# Designing a nanobody against an RNA 2',3'-cyclic phosphodiesterase

The target is RNA 2',3'-cyclic phosphodiesterase from an Actinomycetes bacterium.

Target sequence: MGGDIARLFVALALPAAVKEELARAIEVLGSRVAGARWVPKENLHLTLAFLGRVEDDRVADVSGAVAAAVEGHVEFTVRLGSLGAFPSAKRARVVWLGLDDPTRGLAGVADSVGEAREKLGFPREARAFTPHLTLARVKTPAPVSLDATVRPIAFPVQRIGLFESRLGRPHAVYNELATFPFRRGS

Starting nanobody, numbered sequentially along the chain: DVQLQESGGGSVQAGGSLTLSCTASGLNFDYYDHGWYRQAPGKERELIATILDDGDTAYKDSVQGRFIITRDNTGDNTKSTVTLQMNRLKPEDTAVYYCNTLYFRNLADTWGQGTRVTVSS

Backbone model:
Amino acid sequence: MGGDIARLFVALALPAAVKEELARAIEVLGSRVAGARWVPKENLHLTLAFLGRVEDDRVADVSGAVAAAVEGHVEFTVRLGSLGAFPSAKRARVVWLGLDDPTRGLAGVADSVGEAREKLGFPREARAFTPHLTLARVKTPAPVSLDATVRPIAFPVQRIGLFESRLGRPHAVYNELATFPFRRGS
Amino acid sequence: DVQLQESGGGSVQAGGSLTLSCTASGLNFDYYDHGWYRQAPGKERELIATILDDGDTAYKDSVQGRFIITRDNTGDNTKSTVTLQMNRLKPEDTAVYYCNTLYFRNLADTWGQGTRVTVSS
């Protein structure tokens, strides 16, 4: 409980090749959205669950619950999908890239982490999990053109992590506190 | 489900001030961007003030310099407060005011009852 604000979340870190492709997409899109705050390459990730403020003496319990939640999961492959915007391209607040998840592996992991989150006493997530990679936030809703091409890189999902987000300039700093590997396939 | 509760509205004369509060439960509120919206009779609901999860803010031109959005992150994760301090109020600020999230998957489809602000000339 120091003076800094610390927030925990569970996420998938991305392979370097995926981050490079996303950074290229950001370069192409970067002049097309006024007032956008683009995610720096090192911060690109896929969020599975937000946990909020967690006291230091609870972090071990959180790590244990996440570890238990993923024990039954096996590695799988996903593929980069299509660009999108929330709530819409005409009034974009978030610019994102979707993921193709034919085995539904991300959905399964998100369900397991969500159950662990509830058992730890965190508020229920009201909405269905929709996998996406945030590329930008836009402070004032603005129209965006989404016609950039993103290579449909396939990559393995082999583990997830527990991350700490610390406020900072010019961007938040993410620290990986723990890593939770899945079982290998076949 | 998400429950949003707005409060602090009322009647004031032009030039006056009001402070609106928003509480939310059922969300990990601290991780989301939030906004204040207003809806005048016969008009569409409009976003007037935004606060991001890192505390950065943005305002519609019509309220810039008069309204201040803040958030209180000192409570537990199940209750959060977002505040709108409204200064130098004008009759055109008369509306029902709502808070909601601005998070990246969609705006919440559930709205609170809002809090009515009436500014007389």

Every structure and every effect on binding described here comes from computation, not experiment.

## The binder's three loops

Is complex formation predicted to be favoured or disfavoured by the binder edits Asn28→Phe in CDR1, Asp54→Gln in CDR2 and Leu102→Gln in CDR3?

Result: Disfavoured. Neither the starting nanobody nor this mutant docks convincingly, so no contact can explain the loss. The starting design remains the parent sequence, the best so far and the one that receives the next edits.

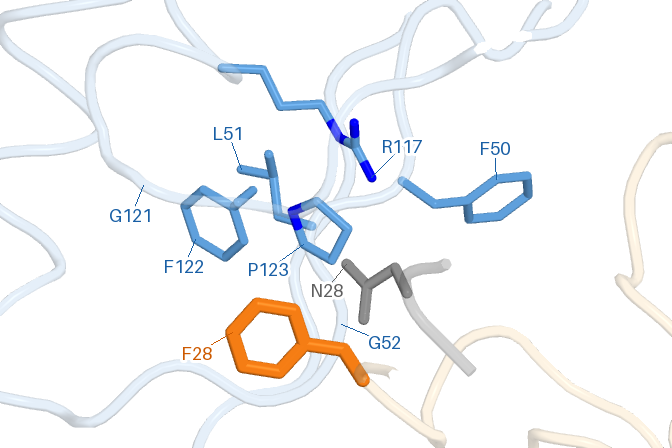
Asn28→Phe near target Phe50, Leu51 and Phe122, with the old side chain gray, the new one orange and the target's residues blue. Each close-up shows one of several predicted models, with close polar atoms joined by dashes; only those that persist from model to model count as bonds in the text.

Does Tyr103→Arg in CDR3 strengthen or weaken the modelled complex?

Result: It does neither to any real extent, and is not kept. An aromatic ring gives way to a flexible positive side chain, but the binder's placement stays uncertain.

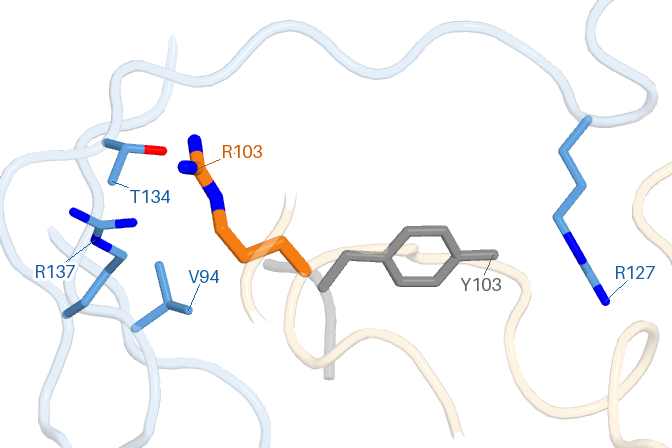
Tyr103→Arg with target Val94, Arg127, Thr134 and Arg137.

Would you expect the CDR1 mutant Asn28→Leu, Asp30→Ser, Tyr31→Asn to bind less or more avidly than the parent sequence?

Result: Less avidly, by prediction. The loop gives up a negative charge and an aromatic ring, but without a reliable pose we cannot say whether either matters. The edits are dropped.

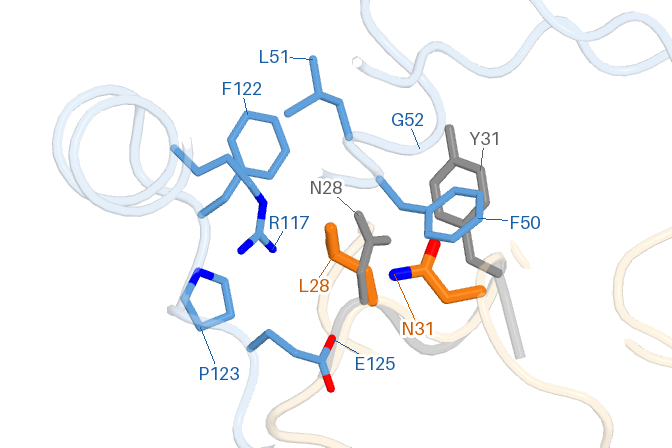
Asn28→Leu and Tyr31→Asn with target Phe50, Leu51, Phe122 and Glu125.

Does Leu52→Val in CDR2 compromise predicted recognition of the target?

Result: Yes, recognition is compromised, and leucine stays. Valine is also hydrophobic but is shorter and branches nearer the backbone. Lost reach is one possible cause, though no dependable contacts support it.

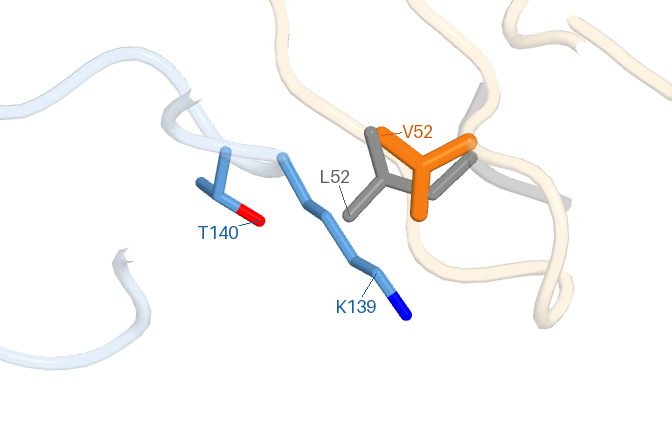
Leu52→Val near target Lys139 and Thr140, with the old binder laid onto the new pose.

How does predicted affinity change with Tyr31→Phe, Asp54→Thr and Tyr103→Phe, one edit in each loop?

Result: It falls, and the mutant is set aside. Both tyrosines lose their hydroxyl groups and CDR2 loses a charge. The docking is still unresolved, and this mutant cannot separate the three effects.

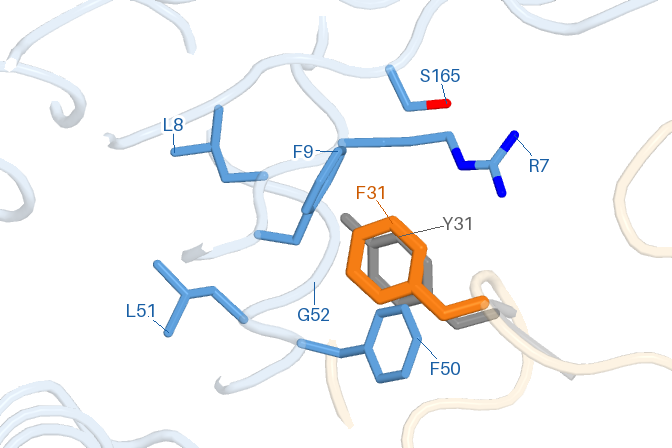
Tyr31→Phe with target Arg7, Leu8, Phe9, Phe50 and Ser165.

What is the net effect on computed binding of Asn28→Asp, Asp54→Tyr and Leu107→Arg?

Result: A net loss, so the parent sequence stands. Charge changes in every loop, and CDR3 gives up a hydrophobic side chain, but there is no trustworthy interface in which to trace the cause.

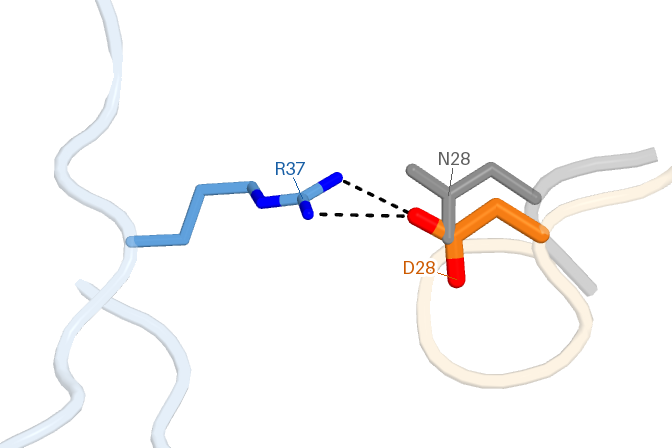
Asn28→Asp near target Arg37, with the old binder laid onto the new pose.

Do the predictions favour or disfavour complex formation with Asp56→Pro in CDR2?

Result: They disfavour it, and aspartate stays. Proline removes a negative charge and restricts the backbone. Either could matter, and the uncertain pose does not tell them apart.

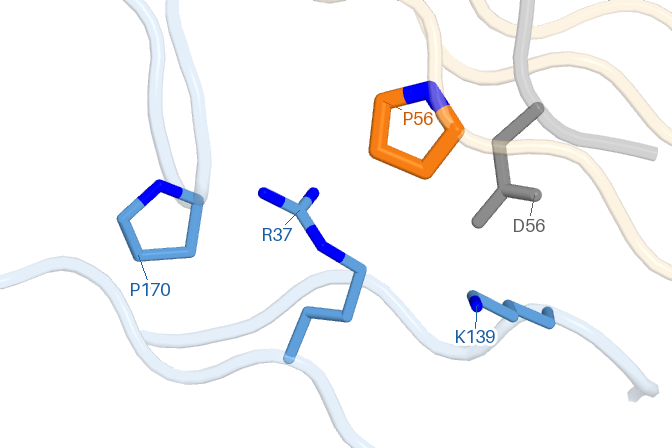
Asp56→Pro with target Arg37, Lys139 and Pro170.

Is Phe104→Asn in CDR3 expected to strengthen or weaken the complex?

Result: Neither; the prediction is about the same, and the edit is not adopted. A large hydrophobic ring becomes a small polar amide, but since neither version settles on the target, this says little about what the position needs.

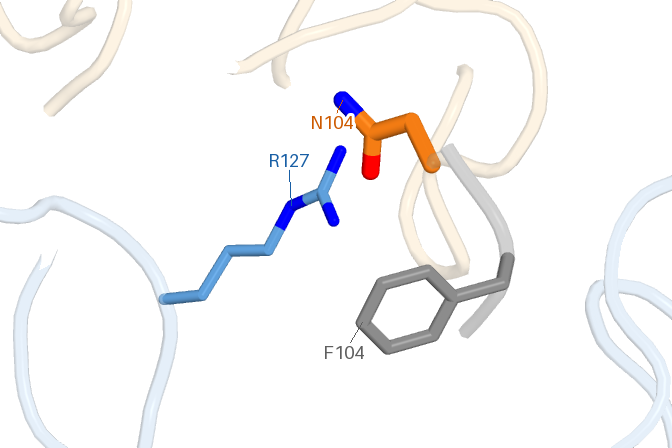
Phe104→Asn near target Arg127, with the old binder laid onto the new pose.

## Binder position 31 and the surrounding loops

Can you tell whether the mutant Leu27→Arg, Tyr31→Ala, Asp54→Gln is predicted to bind less or more avidly than the parent sequence?

Result: Less avidly, and it is discarded. CDR1 loses hydrophobic surface and the binder grows more positive, but again there are no credible contacts to account for the outcome.

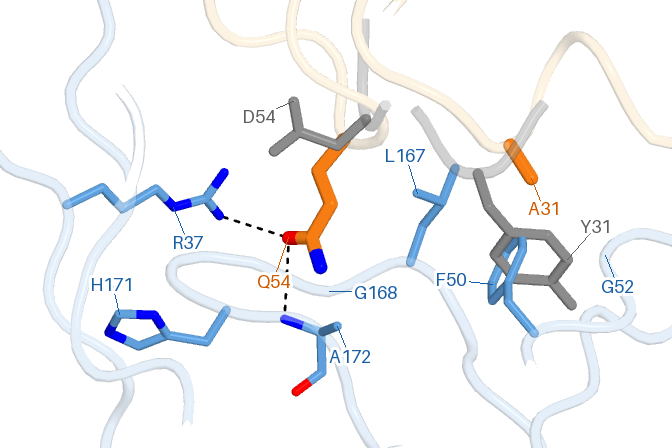
Tyr31→Ala and Asp54→Gln with target Arg37, Phe50, Gly52 and Leu167.

Do Asn28→Arg, Tyr31→Gly and Tyr103→Lys compromise modelled recognition of the target?

Result: Yes, recognition suffers, and the parent sequence is unchanged. Both aromatic rings are removed and positive charge is added. With the binder's position still in doubt, no single edit can be blamed.

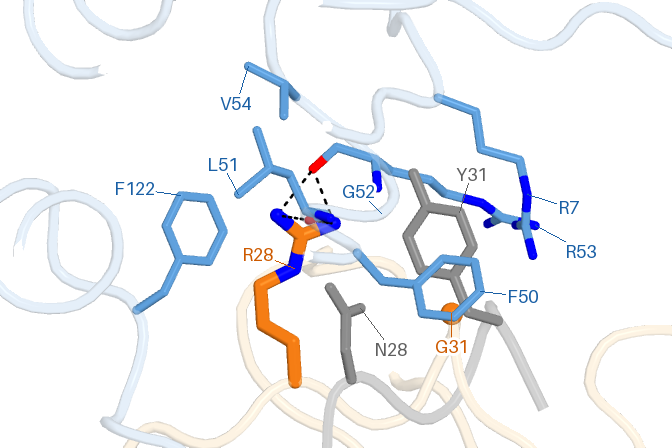
Asn28→Arg and Tyr31→Gly with target Arg7, Phe50, Arg53 and Phe122.

What happens to predicted affinity with Tyr31→Phe alone?

Result: It rises, and this mutant becomes the parent sequence. A well-defined pose appears, with binder Phe31 nestled against target Arg7, Leu8, Phe9, Phe50, Gly52 and Ser165. The only chemical change is the missing hydroxyl, so this largely nonpolar pocket probably suits a plain ring better than one with a polar tip to accommodate.

The same edit was part of a losing mutant with Asp54→Thr and Tyr103→Phe, which suggests that one or both of those edits masked its benefit.

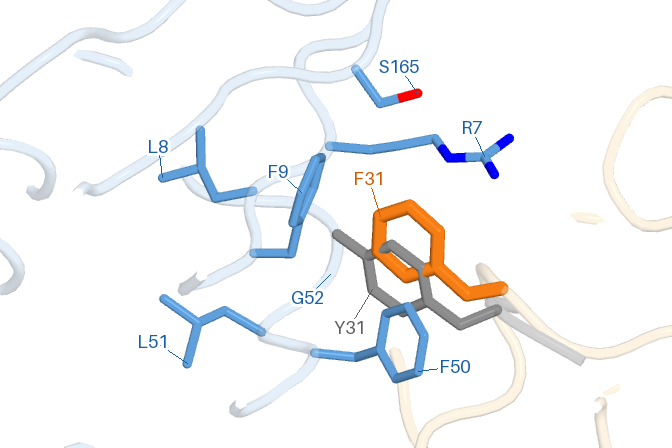
Tyr31→Phe with target Arg7, Leu8, Phe9, Phe50, Gly52 and Ser165.

What net effect on predicted binding follows from Asp30→Tyr, Phe31→Asn and Asp54→Glu?

Result: A large net loss, and the edits are rejected. The mutant no longer docks reliably. In the parent sequence, Asp30 forms a salt bridge with target Arg53 and a backbone hydrogen bond to target Arg7, Phe31 fills its pocket, and Asp54 pairs with target Arg37. Tyrosine cannot make the salt bridge, asparagine offers little nonpolar surface, and glutamate holds its charge farther out. Any of these could contribute.

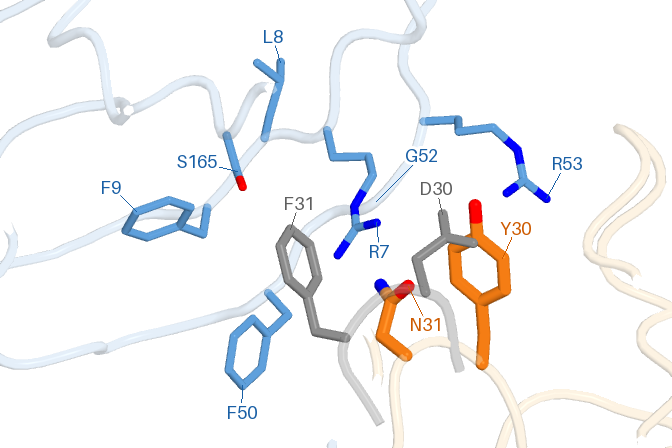
Phe31→Asn and Asp30→Tyr with target Arg7, Phe9, Phe50 and Arg53, the mutant laid onto the earlier design's pose.

Is formation of the modelled complex favoured or disfavoured by Phe31→Trp, Asp54→Ser and Leu102→Pro?

Result: Strongly disfavoured, so the parent sequence is retained. Here too the defined pose disappears. Tryptophan may be too bulky for the pocket that holds binder Phe31, and serine cannot replace the salt bridge to target Arg37. Proline may distort CDR3 where Leu102 rested on target Arg93. These explanations cannot be separated.

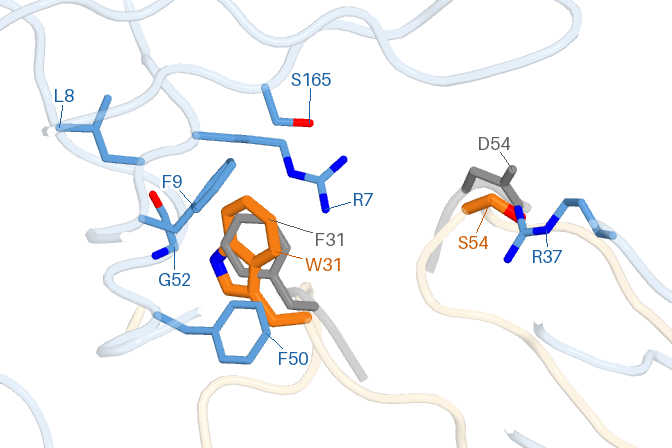
Phe31→Trp and Asp54→Ser with target Phe9, Arg37, Phe50 and Ser165.

## CDR3 and its neighbours

Do the CDR3 edits Arg105→Leu, Asn106→Arg and Ala108→Arg strengthen or weaken the predicted complex?

Result: They strengthen it greatly, and all three enter the parent sequence. The binder shifts on the target. Its Arg105 lay against target Phe86, whereas Leu105 meets target Phe50 and Thr134 and makes a backbone hydrogen bond to His132. Binder Asn106 only grazed target Phe86 and Arg127; Arg106 forms a salt bridge with target Glu125 and hydrogen bonds to the backbone of Thr47 and Leu48. Binder Ala108 had no lasting contact, while Arg108 lies against target Arg127 despite their like charges.

Elsewhere, binder Leu27 reaches target Pro123 and binder Leu52 reaches target Arg137. Binder Asp30 gains a salt bridge to target Arg7 but loses its backbone bond there and its packing on Arg53, and binder Asn28 loses its bond to the backbone of target Leu51. A leucine on a nonpolar surface and an arginine beside an acid plausibly explain the gain, though no edit is tested alone.

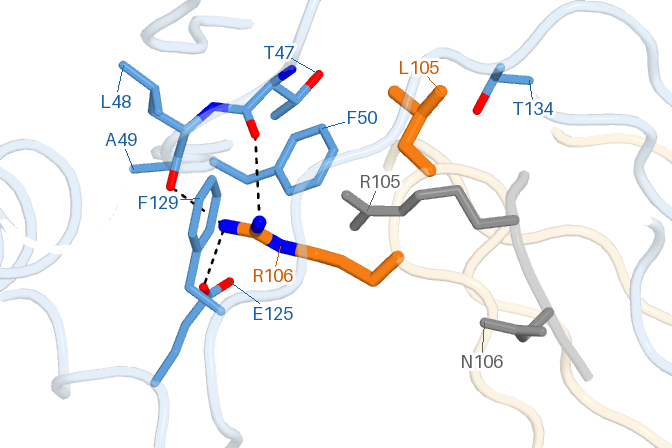
Asn106→Arg and Arg105→Leu with target Thr47, Leu48, Phe50, Glu125 and Thr134, the old binder laid onto the new pose.

Would you expect the Asp109→Glu mutant to bind less or more avidly than the parent sequence?

Result: About equally avidly in the prediction, so aspartate stays. Either acid rests against target Phe86, and binder Leu102 picks up a contact with target Val94 to no clear benefit. The position seems to tolerate the extra length.

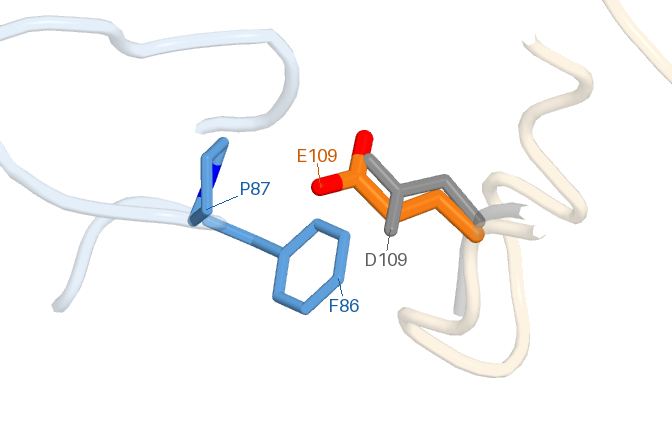
Asp109→Glu with target Phe86 and Pro87.

Is predicted recognition compromised by Leu27→Thr, Leu107→Trp and Arg108→Ser?

Result: Yes, and the mutant is dropped. Binder Thr27 loses the contact that leucine made with target Pro123. Binder Trp107 touches the same target residues as Leu107, namely Phe86, Val94, Trp96 and His132, so its bulk finds no new partner. Binder Ser108 removes the like-charge pairing with target Arg127 but also most of the packing there, and binder Leu52 parts from target Arg137. Lost packing may outweigh any relief from repulsion.

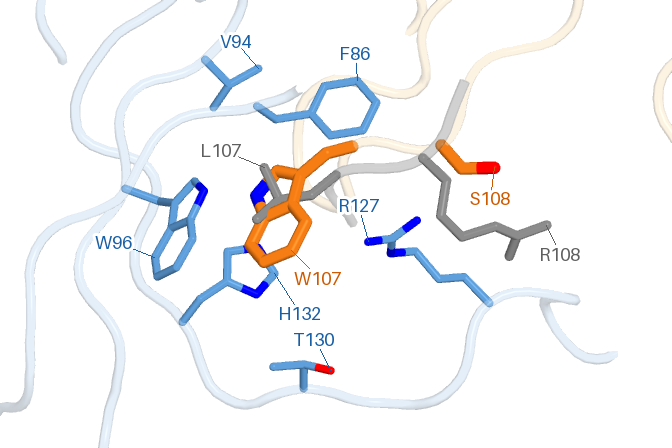
Leu107→Trp and Arg108→Ser with target Phe86, Val94, Trp96, Arg127 and His132.

How does predicted affinity respond to Asn100→Ser, Tyr103→Ser and Phe104→Leu in CDR3?

Result: It rises, and the mutant becomes the parent sequence. Binder Asn100 made a hydrogen bond to target Arg93 and binder Tyr103 leaned on target Phe50; neither serine keeps a stable contact. Binder Leu104, however, retains phenylalanine's contact with target Arg137 and adds Val94 and a backbone hydrogen bond to His132, a bond that binder Leu105 gives up.

In CDR1, Leu27 moves from target Pro123 to Glu125, while Asn28 and Asp30 recover their hydrogen bonds to target Leu51 and Arg7. Binder Leu52 loses contact with target Arg37. Smaller side chains may let the loops seat better, but the credit belongs to the edits as a group.

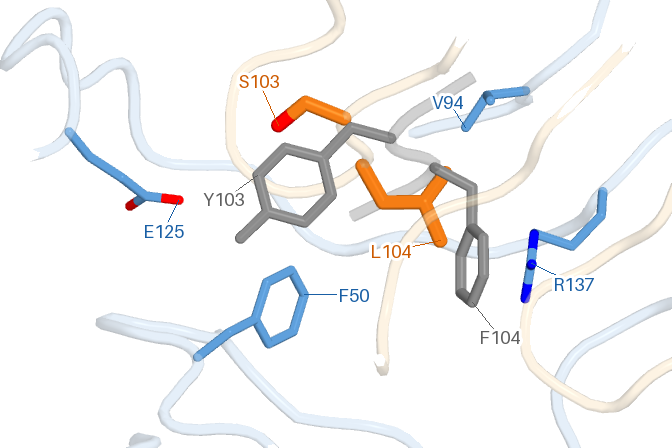
Phe104→Leu and Tyr103→Ser with target Phe50, Val94, Glu125 and Arg137.

What is the net effect on modelled binding of Phe31→Tyr, Leu102→Ala and Arg106→Glu?

Result: A large net loss, and the edits are not kept. Binder Tyr31 gains a hydrogen bond to the backbone of target Leu8, but of phenylalanine's packing partners it keeps only Phe50 and Gly52. Binder Ala102 still touches target Phe86, as leucine did. Binder Arg106 paired with target Glu125 and bonded to the backbone of Ala126 and Ala128; Glu106 turns instead to target Arg127, with a salt bridge, packing and a hydrogen bond to its backbone.

Binder Leu27 and Tyr32 also lose target Glu125, and framework Tyr37 loses its hydrogen bond to target Arg93. The new polar contacts apparently cannot repay these losses, although the share of each edit is unknown.

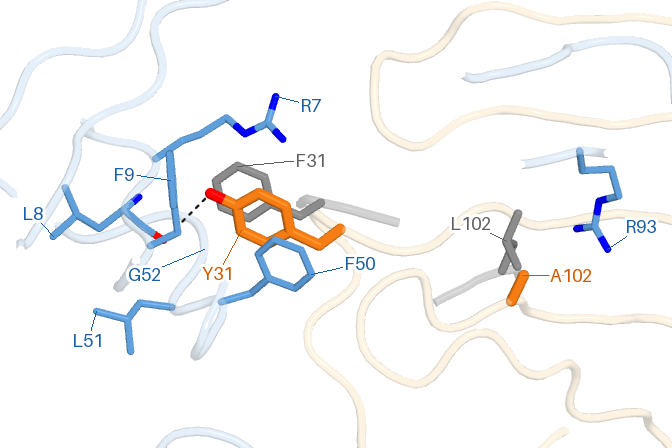
Phe31→Tyr and Leu102→Ala with target Leu8, Phe9, Phe50 and Arg93.

## The interface as a whole

The best design carries Tyr31→Phe, Asn100→Ser, Tyr103→Ser, Phe104→Leu, Arg105→Leu, Asn106→Arg and Ala108→Arg. It is predicted to bind far better than the starting nanobody, with a confidently modelled interface.

Final sequence: DVQLQESGGGSVQAGGSLTLSCTASGLNFDFYDHGWYRQAPGKERELIATILDDGDTAYKDSVQGRFIITRDNTGDNTKSTVTLQMNRLKPEDTAVYYCSTLSLLRLRDTWGQGTRVTVSS

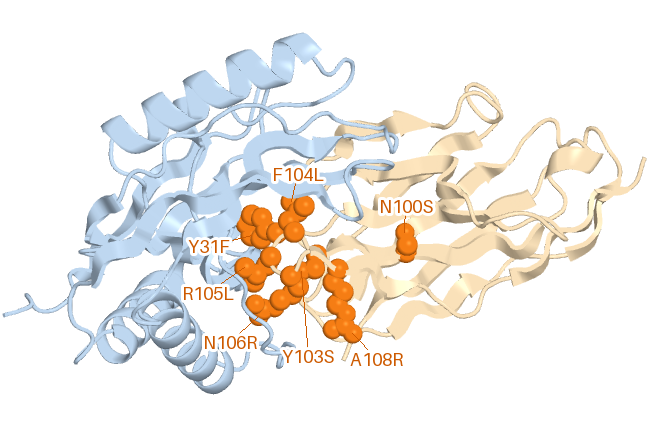
The whole final complex, with the target pale blue, the binder pale orange and the side chains that differ from the start as orange spheres.

What does this target want from a binder? The predictions favour phenylalanine at binder position 31, in the pocket around target Phe9 and Phe50. This is the only gain traced to a single edit.

In CDR3 they favour hydrophobic side chains of moderate size: Leu104 against target Val94 and Arg137, Leu105 against target Thr47, Leu48 and Phe50, and Leu107 against target Phe86, Val94, Trp96 and His132. Binder Arg106 supplies the positive partner for target Glu125, while small serines suffice at binder positions 100 and 103.

Around these contacts, the models favour acids facing the target's basic residues. Binder Asp30 pairs with Arg53, Asp33 with Arg137, Asp53 with Arg7 and Arg137, Asp54 with Arg37, Asp56 with Arg37 and Lys139, and Asp109 with Arg93.

The predictions argue against tyrosine at binder position 31, valine at 52 and proline at 56, though the last two were tried only before a pose emerged. More tentatively, since these edits came in groups, they discourage smaller or bulkier residues at 31, replacing Asp30 or Asp54, and reversing the charge at 106.